# Designing an antibody Fv against an Hpt domain-containing protein

Target, an Hpt domain-containing protein from a Calditrichota bacterium: MGEVLNREELMARVDNDLELLGELIELYREDAPELLEQVRKAIEEHHGPNLKHYAHTLKGAVGNFCAQRAYELAYKLEKAGAENDFSTAAQDYQALVEELQRVEQALDGLASECAAGSSV

Starting Fv, with the heavy and light chains each numbered sequentially: VH: QVQLQQSGPELVKPGASVKISCKASGYKFRLYALNWVKQRPGQGLEWIGRIFILRDKTNYSEKFKGKATLTADKSSSTAYMHLSSLTSVDSAVYFCARQNDLNMESDYLDYWGQGTSVTVSS VL: DILLTQSPAILSVSPGERVSLSCRASQSIGGALHWYQQRTNGSPRPLIKYAKTSLSGIPSRFSGSGSGTDFTLNINSVESEDIADYFCQQTYSVPTTFGAGTKLELK

Predicted starting complex, target first:
């Protein structure tokens, strides 16, 4: 199974600060469901500008976690919105949903480590 | 209580440089981008650029490339903007402002510093 | 760059009046439009995010509407403390841009 997020790069990015990482996860989880819903709506409505905007935003969010595959799928949807080309958007959206589920599982593992580190 | 405290007013001669500081408190400095905005008297707001602290990445408005340089010191939770080769059009109030959501490439600015007045006079 | 055109440039009002401030974008920006208040010698304060969503602590007399290219900030009963400049900002694309503002002043 390929790496869902680059843990080594992520830990280097946060300078191994578990409290910082925990807050980063919390911020992501506050926003990610709405961003994904807005992407879905934009595809359903064939709304190029919104698809570009919300996919771009979601791309940045997953990029903070070094989640390369989620990043690439969000980028593909961003381009679809910019070009007003919805020919593969539904398939790419479904792939993104599946990848984000894997990202959530990886974040659960990291969140547990952050909580354990705090209680030391 | 998020606070952005900027350095004091600057009175400088044409051709000089200035470095404005923006000290952040009340939040995790590295998790939010800081933006810099210019306001000349009687004019609107003009975006200069921003620094993403976590990603160590800067974006500049094309107009301000070569004029402004954005840096940050993570250990002191302080962002800096260096303005070079100052002329009268650079006389303005300069704001630092926190971007609301680090998940967004660009978002509204939720907390603003008090502003730093820069006056360029002969 | 996306141009935001605010109108009117200056609006003179009496306390208690209902006012509407316009912001028009040069292209569709979806809902990525935000409103700020700036009092004399003050810093901008965000009022409305994403066209319609009021921020915490903002008086209920402020509301926003619109999407795409045409956006409105409403103040349903102006108070003397509302005398300020009001700016819109788009965050749809880089560079983020601001309108030139509407100055709300007391008659």
């Amino acid at each position: 199974m390929g790496e869902v997020l680059n843990r080594e790069e992520l830990m280097a990015r946060v300078d191994n600060d578990l409290e910082l990482l925990g807050e980063l996860i919390e911020l992501y989880r506050e926003d990610a469901p709405e961003l994904l819903e807005q992407v879905r709506k934009a595809i359903e409505e064939h709304h190029g500008p919104n698809l570009k905007h919300y996919a771009h935003t979601l791309k940045g969010a997953v990029g903070n976690f070094c989640a390369q595959r989620a990043y690439e799928l969000a980028y593909k949807l961003e381009k679809a919105g910019a070009e007003n080309d919805f020919s593969t958007a539904a398939q790419d959206y479904q792939a993104l949903v599946e990848e984000l589920q894997r990202v959530e599982q990886a974040l659960d593992g990291l969140a547990s480590e952050c909580a354990a580190g705090s209680s030391v | 209580q998020v606070q952005l405290q900027q350095s004091g007013p600057e009175l400088v001669k044409p051709g000089a440089s200035v470095k404005i500081s923006c000290k952040a408190s009340g939040y995790k400095f590295r998790l939010y981008a800081l933006n810099w905005v210019k306001q000349r008297p009687g004019q609107g707001l003009e975006w200069i650029g921003r620094i993403f602290i976590l990603r160590d990445k800067t974006n500049y408005s094309e107009k301000f490339k070569g004029k402004a340089t954005l840096t940050a010191d993570k250990s002191s939770s302080t962002a800096y903007m260096h303005l070079s080769s100052l002329t009268s059009v650079d006389s303005a109030v300069y704001f630092c402002a926190r971007q609301n959501d680090l998940n967004m490439e660009s978002d509204y600015l939720d907390y603003w510093g008090q502003g730093t007045s820069v006056t360029v006079s002969s | 760059d996306i141009l935001l055109t605010q109108s009117p440039a200056i609006l003179s009002v009496s306390p208690g009046e209902r006012v509407s401030l316009s912001c028009r974008a040069s292209q569709s920006i979806g809902g990525a439009l935000h409103w700020y208040q700036q009092r004399t010698n003050g810093s901008p304060r965000p009022l409305i995010k994403y066209a319609k969503t009021s921020l915490s602590g903002i008086p209920s007399r402020f509301s926003g509407s619109g999407s795409g290219t045409d956006f409105t900030l409403n103040i349903n009963s102006v108070e003397s403390e509302d005398i300020a400049d009001y700016f819109c900002q788009q965050t749809y694309s880089v560079p983020t841009t601001f309108g030139a503002g509407t100055k709300l002043e007391l008659k």

Every structure and every effect on binding described here is a computational prediction, not a measurement.

## Heavy CDR-H1 and CDR-H3

Is heavy K28R, in CDR-H1, harmful or helpful to the complex?

Result: Predicted to be helpful. K28 lies against target E19, L20 and E23 and forms a salt bridge with E19. R28 gives up E19, still rests on L20 and E23, and bridges to both D17 and E23. Arginine's broad guanidinium group can serve two carboxylates, which probably outweighs the packing lost at heavy L102, heavy M104 and light Y92. This mutant becomes the parent.

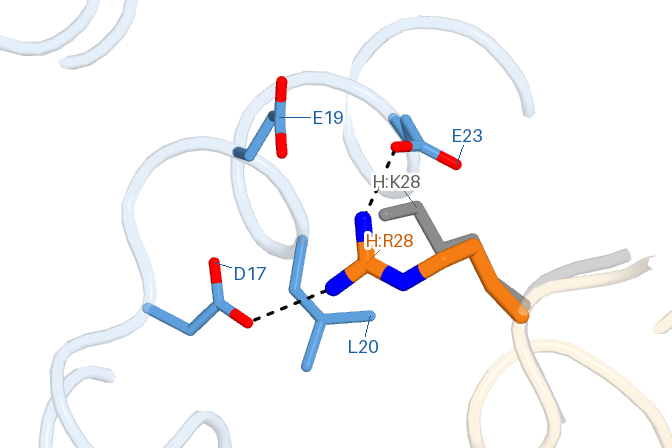
Heavy K28R beside target D17, E19, L20 and E23, with the old side chain in gray, the new one in orange and target residues in blue. In every panel, a dashed line is a polar contact in that particular model; the text counts only contacts that most of the models share.

Which label fits heavy D101L/L102I, in CDR-H3: beneficial, detrimental or neutral?

Result: Detrimental, by prediction. Heavy D101 sits near the like charge of target D31, whereas L101 packs against target N64. I102 settles onto target L24, L27 and Y28, where L102 only grazed L24 and N64. However, the pose shifts, and heavy N103 loses its hold on target A61 and its original hydrogen bonds to L27 and D31. A new backbone bond to D31 and other added contacts apparently do not compensate. The two substitutions cannot be judged separately here, and the parent stays.

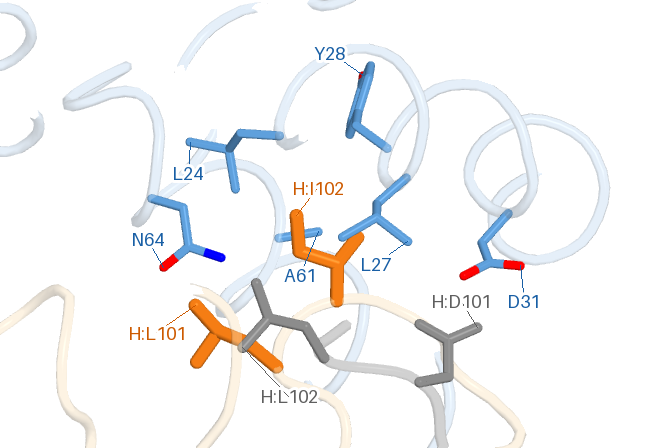
Heavy D101L/L102I with target L24, L27, Y28, D31, A61 and N64.

## Light CDR-L3 and the heavy loops

True or false: light Y92Q, in CDR-L3, would impair recognition of the target?

Result: False; predicted recognition stays about steady. Y92 hydrogen-bonds to target N50, while Q92 only brushes N50 and H53. That bond seems to contribute little in this parent, which is kept.

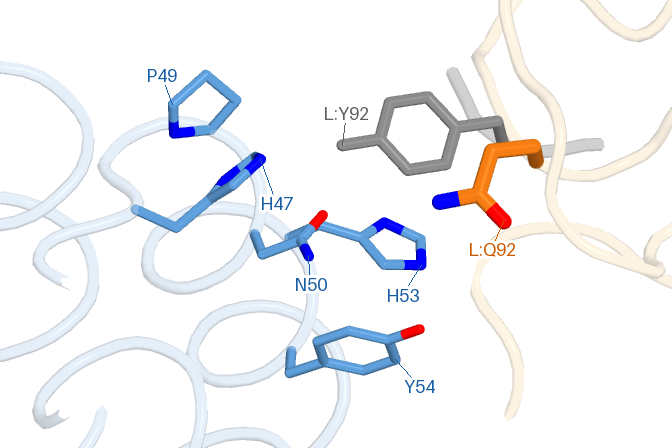
Light Y92Q near target H47, P49, N50, H53 and Y54.

With heavy L54A/E105K, does the binder become less sticky?

Result: Yes, much less sticky in the prediction. In the parent, L54 of CDR-H2 packs against target R13, L24 and N64, and E105 of CDR-H3 against target H56. The mutant has no reliable placement, so its contacts cannot be read. Shortening a well-packed leucine and reversing a charge could each be costly, and the pair is dropped.

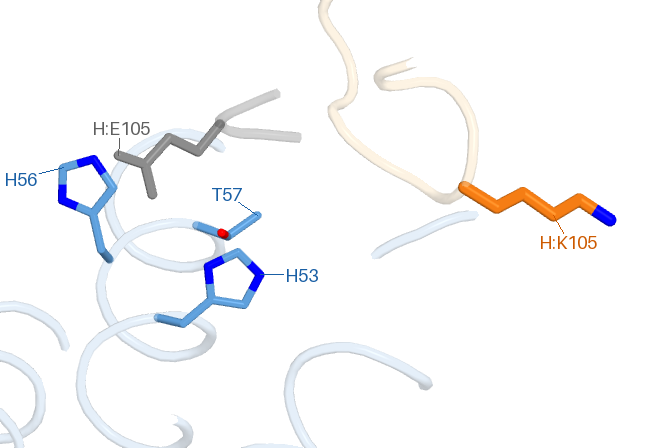
Heavy E105K laid onto the parent's pose, with target H53, H56 and T57.

Is binding preserved, improved or reduced following heavy R28V?

Result: Predicted binding is greatly reduced. Valine keeps the contact with target L20 but cannot replace arginine's salt bridges to D17 and E23. The pose shifts, and heavy N103 loses hydrogen bonds to target L27 and N64. Heavy R30 picks up D17 without rescuing the design. Together with K28R, this suggests that the acidic patch favors a long, positive side chain, and R28 stays.

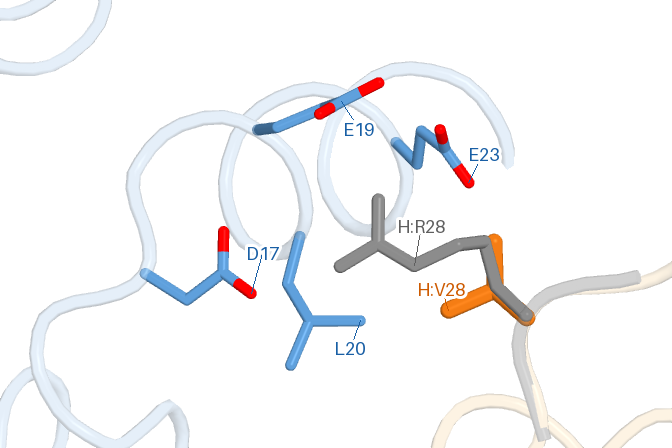
Heavy R28V beside target D17, E19, L20 and E23.

## Light CDR-L1 and CDR-L3

Does light G31K/S93D, with one substitution in each loop, harm or help the complex?

Result: It is predicted to help. Neither position holds a steady target contact before or after, so direct contacts do not explain the gain. Neighboring light Y92 adds a hydrogen bond to the backbone of target N50 and packs against H53, while heavy N103 loses its packing on target D31. The effect may be indirect, and neither substitution can take sole credit. Both enter the parent.

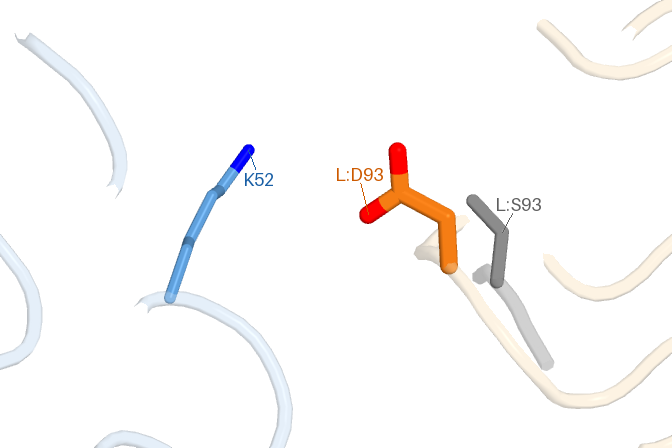
Light S93D with target K52.

## Heavy CDR-H3

Would you label heavy N103R beneficial, detrimental or neutral?

Result: Roughly neutral in the model. N103 packs against target L27 and A61 and hydrogen-bonds to D31 and N64. R103 keeps L27 and forms salt bridges with target E30 and D31, but leaves A61 and N64. Elsewhere, light D93 gains a bridge to target K52 and heavy E105 loses packing on H56. The gains and losses seem to cancel, so the parent keeps N103.

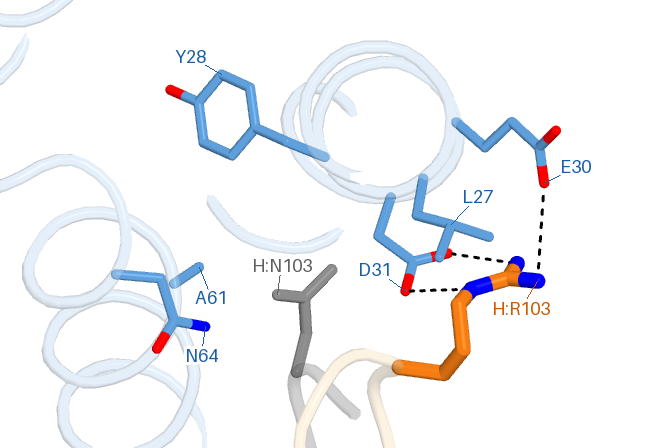
Heavy N103R among target L27, Y28, E30, D31, A61 and N64.

Heavy E105R would impair recognition of the target: is that true?

Result: True; predicted recognition is impaired. E105 packs against target H56 and hydrogen-bonds to it, a suitable pairing of carboxylate and histidine. R105 instead lies against target E34. Heavy N103 also loses its contact with A61 and its bonds to D31 and N64, suggesting that the change unsettles the loop beyond one residue. E105 is retained.

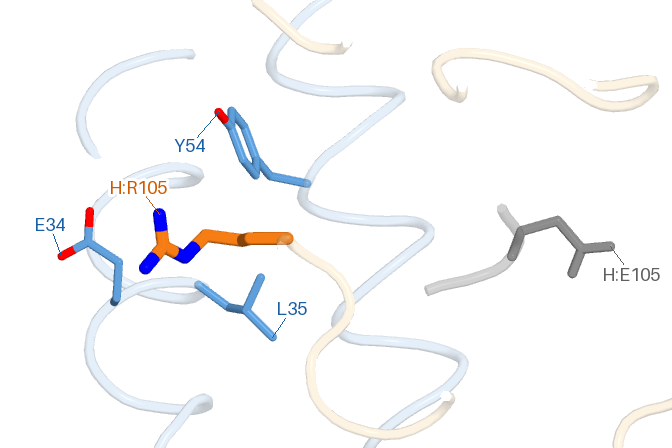
Heavy E105R with target E34, L35 and Y54, the old binder laid onto the new pose.

Does heavy D101I make the binder less sticky toward the target?

Result: Yes, it is predicted to be far less sticky. Isoleucine removes the like-charge pairing with target D31 but makes only a glancing contact with N64. Heavy M104 gains contacts with target D31, while heavy N103 loses A61 and its hydrogen bonds to D31 and N64. The aspartate may help shape the loop so that N103 can reach its partners. The parent is unchanged.

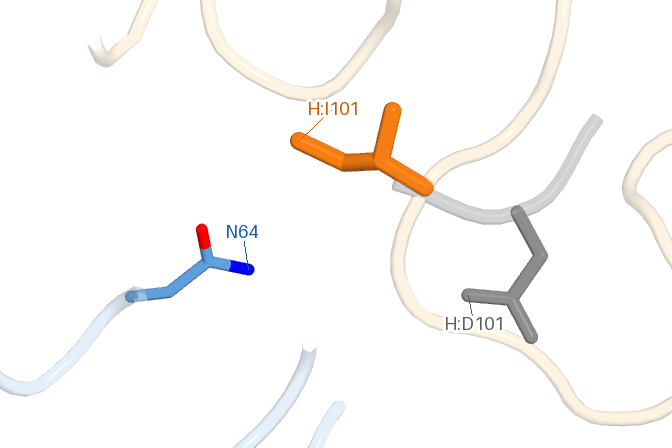
Heavy D101I with target N64, the old binder laid onto the new pose.

After heavy D101V, is binding preserved, improved or reduced?

Result: Predicted binding is reduced, though less severely than with isoleucine. Valine also removes the charge near target D31, but finds no steady contact. Heavy M104 again engages target D31, heavy N103 loses A61 and N64, and heavy E105 loses its bond to H56. This too fits a supporting role for D101, which stays.

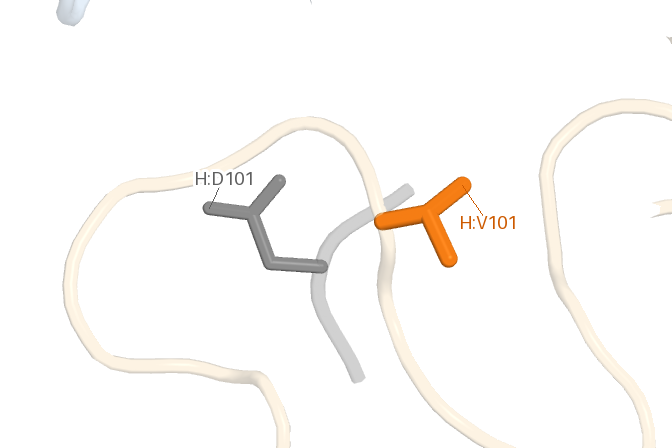
Heavy D101V, the old binder laid onto the new pose, with no target residue close enough to draw.

Is heavy N103D helpful or harmful to the complex?

Result: Harmful, according to the prediction. D103 loses the asparagine's contacts with target L27, D31, A61 and N64 and only skims T57 and G60. Light Y92 also loses its bond to the backbone of target N50. Aspartate is similar in size to asparagine, but it replaces a hydrogen-bond donor with a negative charge, which target D31 probably repels. That would also explain why arginine is tolerated here. The mutant is set aside.

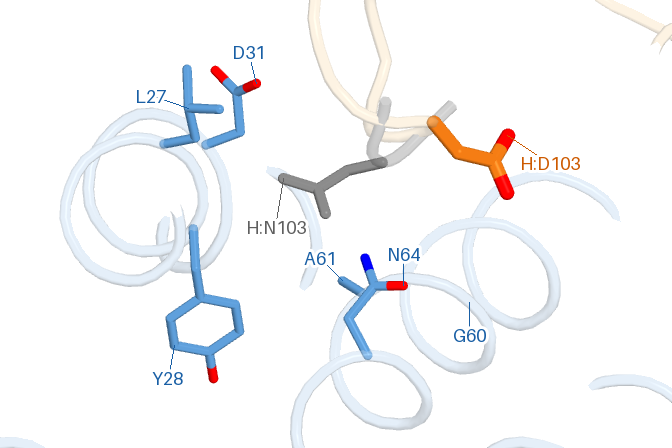
Heavy N103D among target L27, Y28, D31, G60, A61 and N64.

## Light CDR-L1 and the heavy loops

Choose a label for light A32F, in CDR-L1: beneficial, detrimental or neutral?

Result: Predicted to be beneficial. Alanine has no steady target contact, whereas phenylalanine packs against target H53 and Y54. A large ring plausibly fills unused space beside these two aromatic side chains. Heavy N103 and M104 also gain packing on target D31, and light D93 forms a salt bridge with target K52. This mutant becomes the parent.

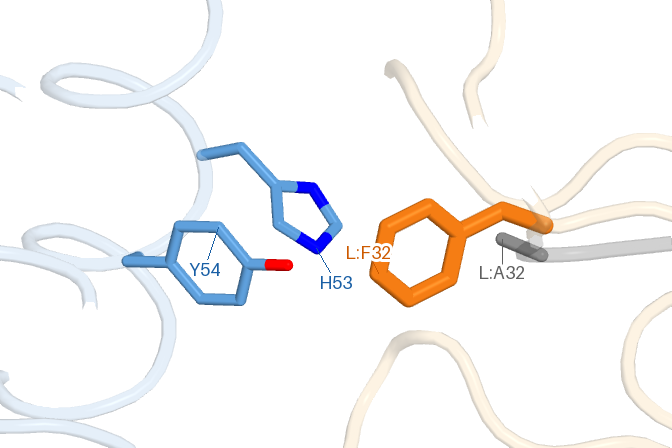
Light A32F beside target H53 and Y54.

True or false: heavy R55N/D101L would impair recognition?

Result: True; predicted recognition is severely impaired. R55, in CDR-H2, packs against target R13 and N64 and hydrogen-bonds to N64. The shorter N55 keeps only R13. L101 removes the charge near target D31 but scarcely reaches L24 and N64. Heavy L31 and L102 gain packing, yet heavy N103 loses target L27, A61 and N64. Losing two bonds to N64 may matter, but the cost cannot be divided between the substitutions. Neither is kept.

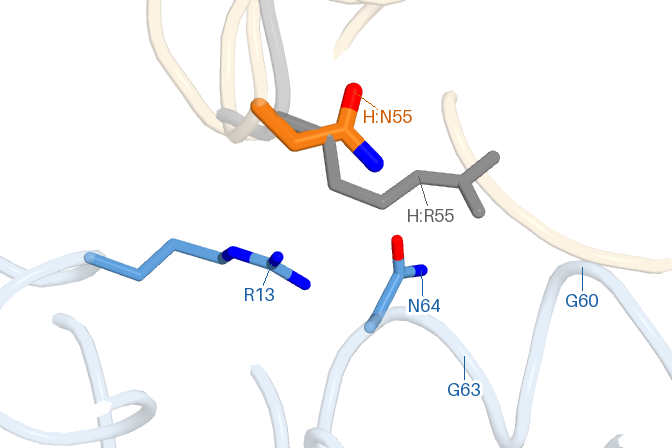
Heavy R55N with target R13, G60, G63 and N64.

With heavy R30I/D101S, is the binder less sticky?

Result: Yes, predicted stickiness falls sharply. R30, in CDR-H1, forms a salt bridge with target D15 and packs against D15 and L20, while I30 keeps only L20. S101 turns the like-charge pairing with target D31 into a hydrogen bond, and target L27 passes from heavy N103 to heavy L31. The missing salt bridge is a plausible cause, but other replacements of D101 fare poorly on their own, so either substitution could be responsible. The parent stands.

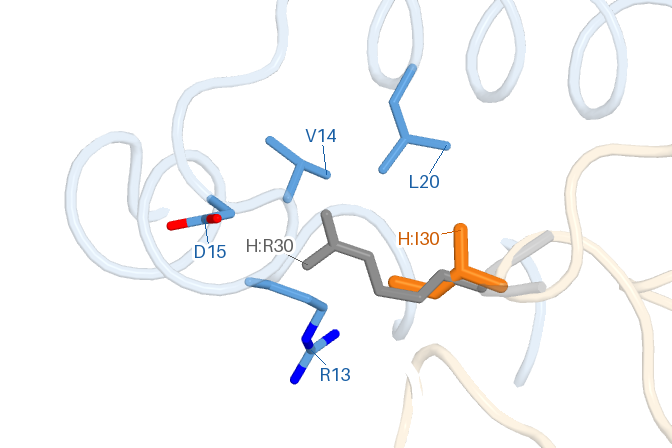
Heavy R30I with target R13, V14, D15 and L20.

## What this target wants

The best design carries heavy K28R and light G31K/A32F/S93D. It is predicted to bind far better than the starting Fv, with a confidently modelled interface.

Final sequence: VH: QVQLQQSGPELVKPGASVKISCKASGYRFRLYALNWVKQRPGQGLEWIGRIFILRDKTNYSEKFKGKATLTADKSSSTAYMHLSSLTSVDSAVYFCARQNDLNMESDYLDYWGQGTSVTVSS VL: DILLTQSPAILSVSPGERVSLSCRASQSIGKFLHWYQQRTNGSPRPLIKYAKTSLSGIPSRFSGSGSGTDFTLNINSVESEDIADYFCQQTYDVPTTFGAGTKLELK

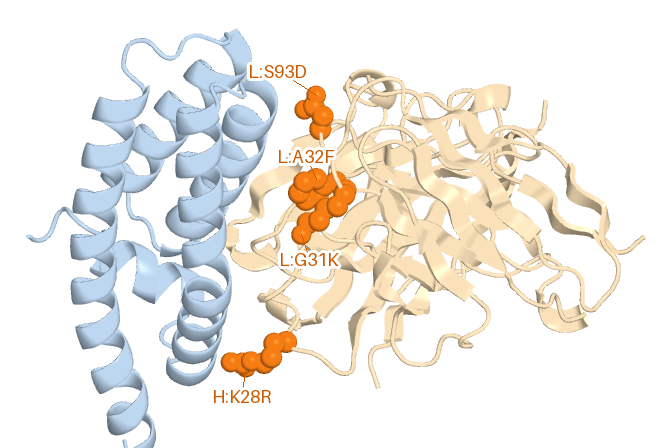
The whole final complex, with the target in pale blue, the binder in pale orange and side chains that differ from the start as orange spheres.

The predictions favor long, positive side chains against the target's acidic patch: heavy R28 for D17 and E23, and probably heavy R30 for D15. Heavy L31 and L54 supply hydrophobic packing around target L20 and L24, and heavy R55 bonds to N64. The case for R30, L54 and R55 rests on contacts and paired substitutions, and heavy L31 is untested.

In CDR-H3, the predictions favor a hydrogen-bond donor at heavy 103, either asparagine or arginine, and glutamate at heavy 105 facing target H56. They also favor keeping heavy D101 despite its nearness to target D31, since every mutant that replaces it fares worse and disturbs N103.

On the light chain, they favor an aromatic ring at 32 against target H53 and Y54. Light K31 and D93 are supported as a pair, with D93 reaching target K52 in the final model. Light 92 tolerates glutamine, at least before the other light-chain substitutions.

The changes to avoid, on these predictions, are a short hydrophobic residue at heavy 28, an acid at heavy 103, a positive charge at heavy 105 and a hydrophobic replacement for heavy D101.